# Reading a minibinder interface on a GXWXG protein

A phenylalanine stands out among the methionines, leucines and acidic loop residues at this site on the target, a GXWXG protein from Atheliaceae. The binder is a helical miniprotein of 79 residues. Every structure and every effect on binding described here is computed rather than measured.

Target sequence: MSSPEQEFLNLLSKLDKSEAVSTETVGSVYEKLESITDPAFLTKGTGRWRGHSLSYDHPGHQMLVSMKWAGKVFHSKDDVDPVMQFDEDGKWVLNETLGHAQLREMVWNGKNTLAMIYDSFPVIDYFRSVNSDTVMGVMDNKTLRDAGPYYFYLTRA

Starting binder: MDEEEDEREERMEELEEELKEKMEEMRKLFIMLFKIMVDIWKDGGSSEIKKEADYLWKELRELDKESKEIRRELRKLRQ

That phenylalanine is target F121, and it meets F30, I31 and F34 on the binder's helix 1. Each step makes one change to the reference, the best design so far, and is judged against it. Residues belong to the binder unless marked as the target's.

## Helix 1 and the target's loops

Problem 1. K42 on helix 1 rests against target D146 and forms a salt bridge with it. What does K42->R do?

Solution. Predicted binding is about the same, and K42 stays. Arginine only grazes target D146, so a nearby positive charge may matter more than the exact pairing.

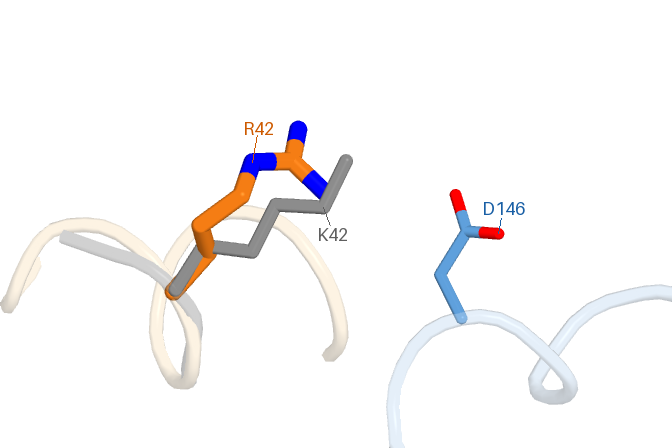
K42->R beside target D146, with the old side chain gray, the new one orange and the target blue. Dashes in these pictures mark polar contacts in a single prediction; the text follows the consensus of the predictions, so the two can differ.

Problem 2. R27 hydrogen-bonds to the backbone of target S120 and lies against target F121. How does R27->S fare?

Solution. The design is far less likely to bind, by the model, which finds no reliable placement for it. Serine is probably too short to reach this loop.

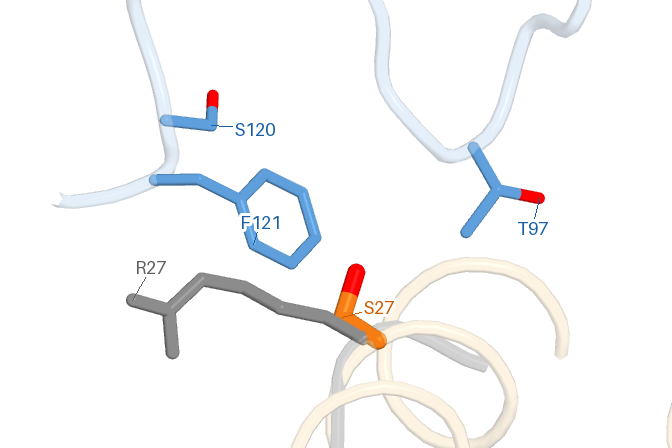
R27->S with target T97, S120 and F121.

Problem 3. V38 makes a nonpolar contact with target L144. What follows from V38->A?

Solution. This change is expected to hurt greatly. The binder's position becomes uncertain, perhaps because alanine leaves a gap against the loop.

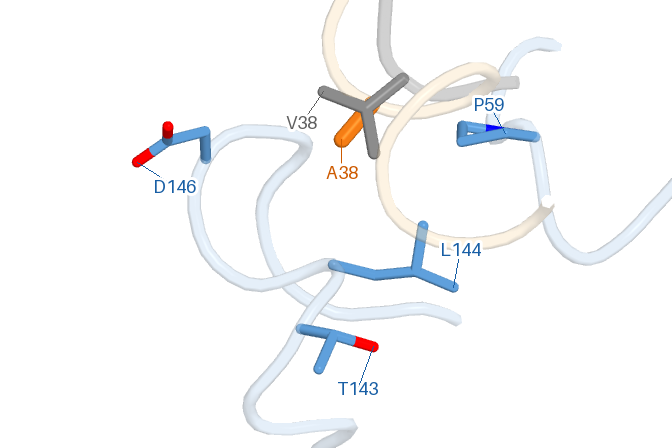
V38->A with target P59, T143, L144 and D146.

Problem 4. F34 sits among target M63, F121, T143 and L144. What is the effect of F34->Y?

Solution. The modelled interface deteriorates sharply, and no trustworthy complex emerges. Tyrosine adds a hydroxyl that may find neither room nor a partner in this largely nonpolar pocket.

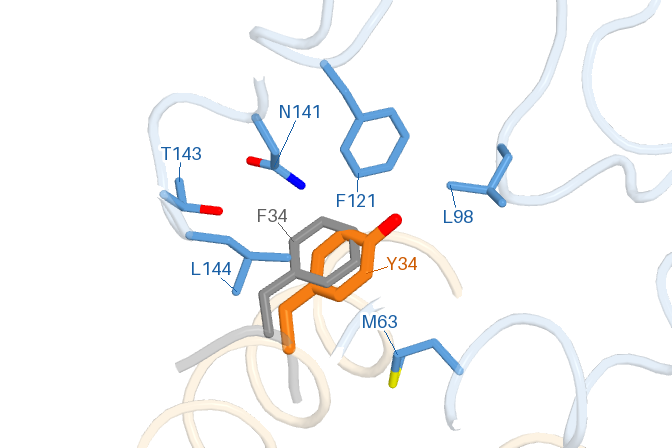
F34->Y among target M63, F121, T143 and L144.

## The flank of helix 2

Problem 5. K68 on helix 2 has no lasting contact with the target. What happens with K68->M?

Solution. The design is predicted to bind worse, so the starting binder remains the reference. Methionine makes no lasting contact either, and the contacts leave the result unexplained.

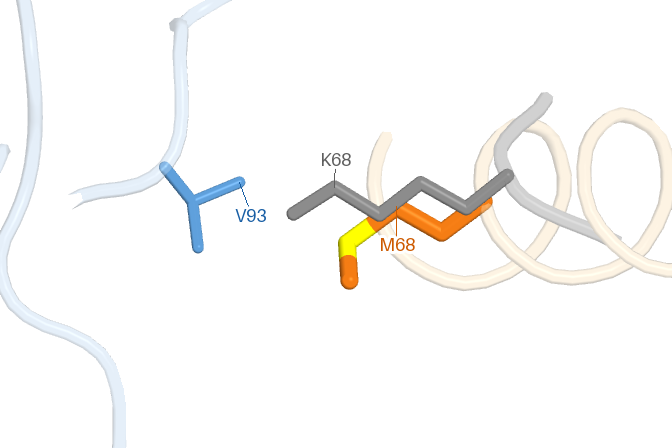
K68->M with target V93.

## The ends of the helix 1 contact face

Problem 6. V38 touches target L144. How does V38->L compare?

Solution. The modelled interface improves, and L38 joins the reference. Leucine meets target D146 and A147 instead, while M23 loses contact with target T97. Taken with the alanine result, this suggests that nonpolar reach helps span the gap to the loop.

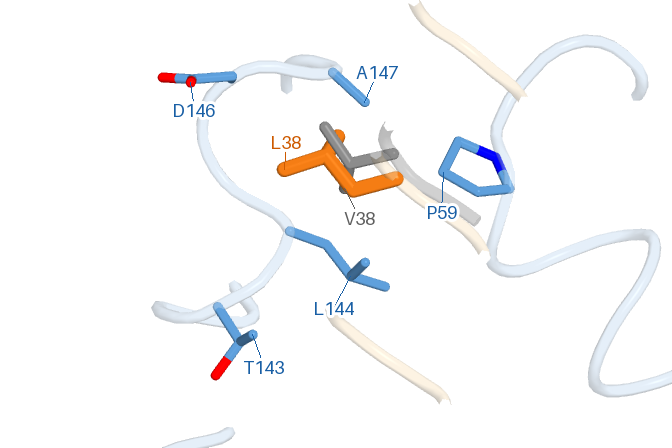
V38->L with target L144, D146 and A147.

Problem 7. M26 leans on target T97. What does M26->W do?

Solution. Predicted binding is far worse, and the change is dropped. Tryptophan touches target T97 and L98, and M23 regains target T97. However, the R27 hydrogen bond moves from the target backbone at S120 to that at T97, F30 loses target T97, and F34 loses target F121. The bulky ring seems to pry its neighbours out of position.

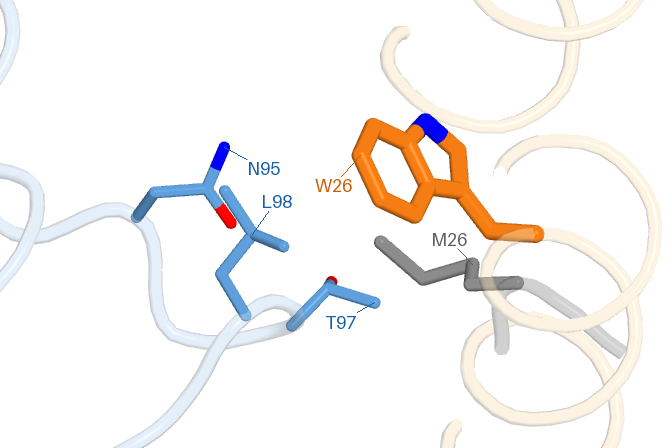
M26->W with target N95, T97 and L98.

Problem 8. W41 hydrogen-bonds to the backbone of target D57 and nestles against target P59 and A147. What comes of W41->V?

Solution. By the model, binding is much less likely, and W41 stays. No dependable binding arrangement appears. Valine has neither a ring nor a side-chain hydrogen-bond donor, and either absence could be responsible.

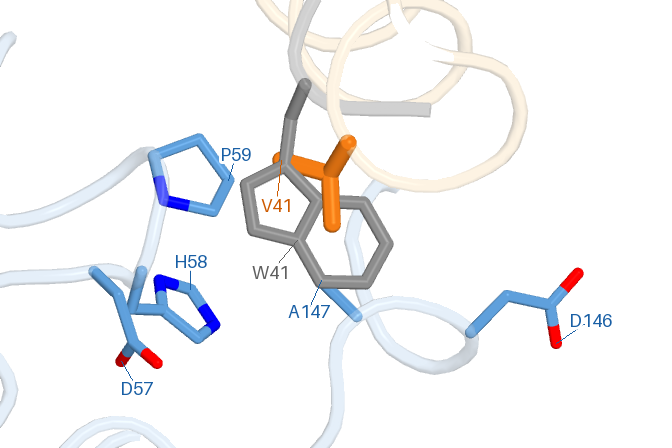
W41->V with target D57, P59 and A147.

Problem 9. K42 pairs its charge with target D146. How does K42->F fare?

Solution. The change is expected to hurt badly and is not kept. Phenylalanine still touches target D146, and M23 regains target T97, but the salt bridge is gone. Since arginine is tolerated, losing the positive charge beside this acid is the likely cost.

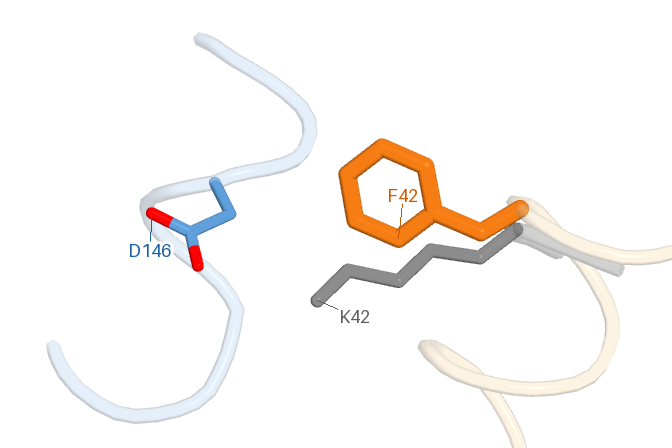
K42->F beside target D146.

Problem 10. M23 lies against target E96. What follows from M23->R?

Solution. The design is predicted to bind better, and R23 is carried forward. Arginine itself only brushes target E96, but M26, along with D64 and S67 on helix 2, now touches that residue. A positive charge may help this acidic loop settle against both helices.

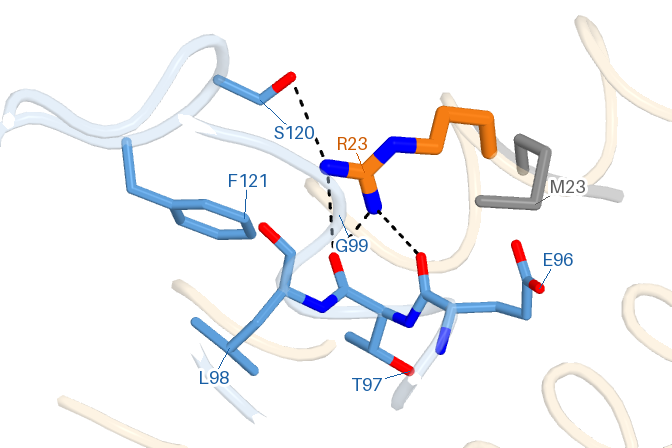
M23->R with target E96, T97, S120 and F121.

Problem 11. M26 now contacts target E96 and T97. What is the effect of M26->S?

Solution. Binding is more likely, by the model, and S26 enters the reference. Serine keeps the contact with target T97, which L60 on helix 2 now also reaches, while D64 loses its packing against target E96. Given the tryptophan result, a small side chain plausibly gives this loop room to approach.

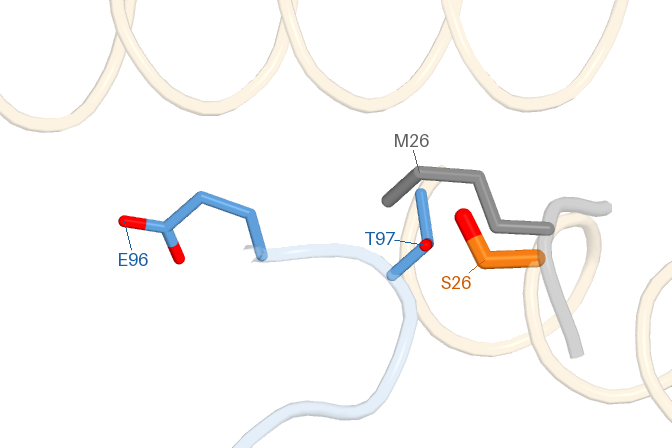
M26->S with target E96 and T97.

## The middle of the contact face

Problem 12. F34 is still surrounded by target M63, F121, T143 and L144. What happens with F34->M?

Solution. The modelled interface holds roughly level, and F34 stays. Methionine touches the same residues. Elsewhere, L38 gains target L144, K68 hydrogen-bonds to target Q85, and L60 loses target T97. The pocket apparently needs nonpolar bulk more than an aromatic ring.

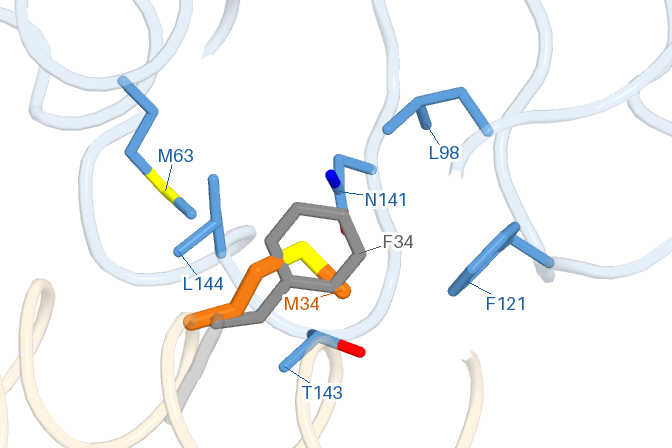
F34->M among target M63, F121, T143 and L144.

Problem 13. K35 rests on target T143. What does the charge reversal K35->E do?

Solution. It is expected neither to help nor to hurt appreciably, so K35 remains. Glutamate also rests on target T143, suggesting that this contact depends little on charge.

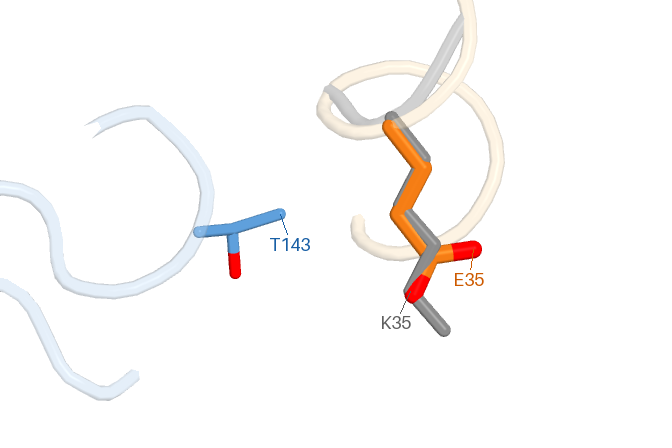
K35->E beside target T143.

Problem 14. M37 touches target M63. How does M37->I compare?

Solution. Predicted binding hardly moves, and the reference keeps M37. Isoleucine reaches target P59 as well as M63, while L38 trades target A147 for L144. Either nonpolar side chain seems adequate here.

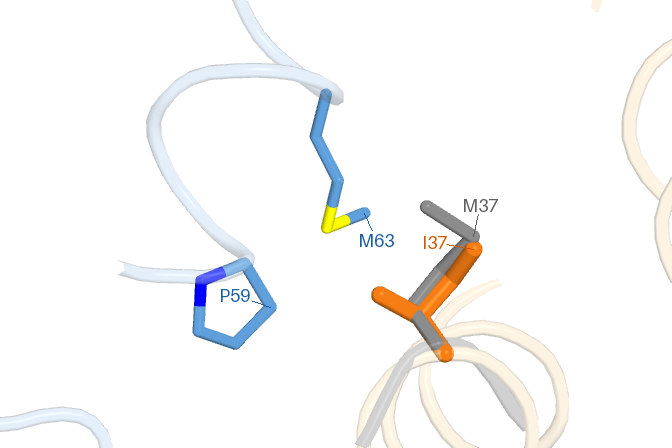
M37->I with target P59 and M63.

## Around the rim

Problem 15. R71 on helix 2 lies against target E96 in a salt bridge. What comes of R71->K?

Solution. The design is about as likely to bind, by the model, and R71 stays. Lysine preserves both packing and bridge, so the shared charge probably suffices.

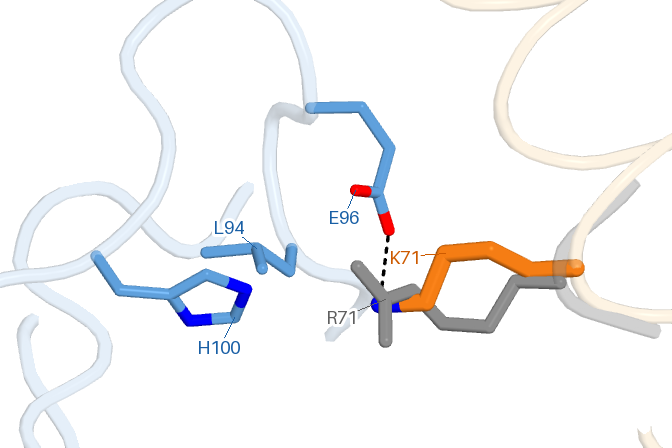
R71->K with target L94, E96 and H100.

Problem 16. W41 bonds to the backbone of target D57 and contacts target P59 and A147. How does W41->H fare?

Solution. The prediction is essentially unchanged, and W41 is retained. Histidine keeps those contacts, although K42 no longer presses against target D146. Unlike valine, it offers a flat ring with an NH group, which may be what this position requires.

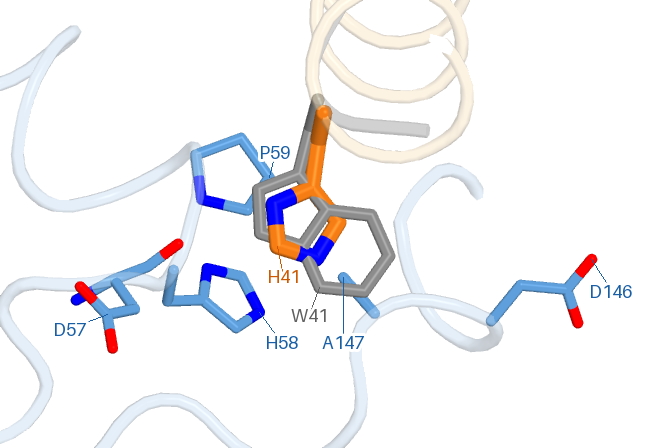
W41->H with target D57, P59 and A147.

Problem 17. S26 sits against target T97. What follows from S26->A?

Solution. The design is predicted to bind about equally well, leaving S26 in place. Alanine makes the same contact, which points to small size, rather than the hydroxyl, as serine's advantage.

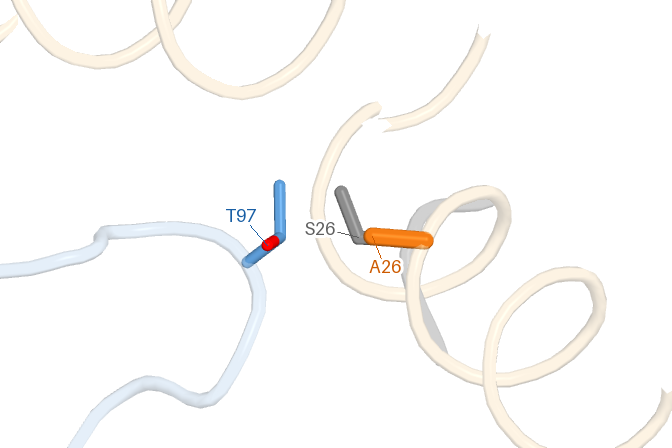
S26->A beside target T97.

## Helix 2 and the target's helix

Problem 18. W57 on helix 2 covers target M63, S66 and M67. What is the effect of W57->V?

Solution. The modelled interface deteriorates, so W57 stays. Valine makes no persistent contact, and L33 loses target M63, although M37 gains target P59. A broad side chain is probably needed to reach this methionine-rich surface.

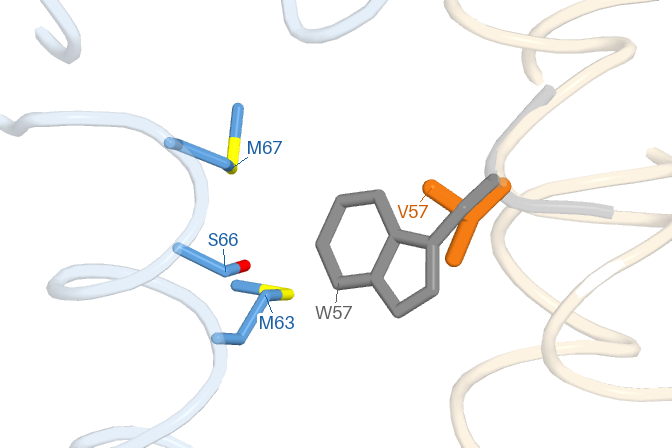
W57->V with target M63, S66 and M67.

## The whole interface

The best design carries V38->L, M23->R and M26->S. It is predicted to bind far better than the start, and its interface is modelled with confidence.

Final binder: MDEEEDEREERMEELEEELKEKREESRKLFIMLFKIMLDIWKDGGSSEIKKEADYLWKELRELDKESKEIRRELRKLRQ

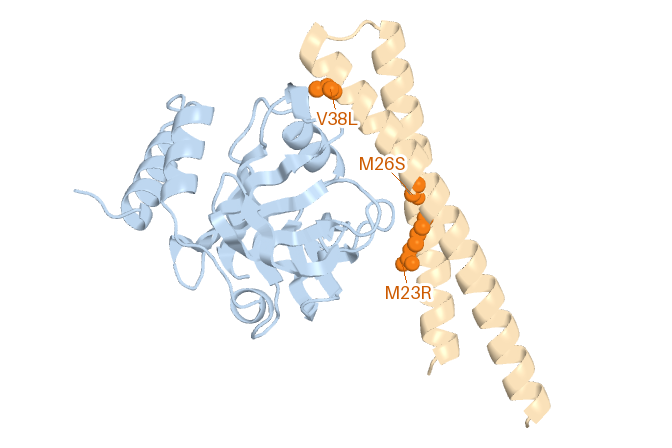
The final complex, with the target pale blue, the binder pale orange and the side chains that differ from the start as orange spheres.

In this complex, R23 hydrogen-bonds to target H100, and R27 lies against target S120 and F121 without its earlier hydrogen bond. D64 bonds to the backbone of target E96, while K68 touches target V93 and bonds to the backbone of target L94.

The predictions favor a nonpolar core over target M63, M67, L98, F121 and L144, supplied by F30, I31, L33, F34, M37 and W57. The first three are untested, so their role is inferred from contacts alone. Position 34 accepts phenylalanine or methionine, 37 accepts methionine or isoleucine, and 57 prefers tryptophan to valine.

Around that core, they favor arginine at 23 and 27, a small residue at 26, leucine at 38, a hydrogen-bonding ring at 41, lysine at 68, and positive charges at 42 and 71, facing target D146 and E96. They argue against bulk at 26, tyrosine at 34, methionine at 68, a nonpolar ring at 42, and short side chains at 27, 38, 41 or 57.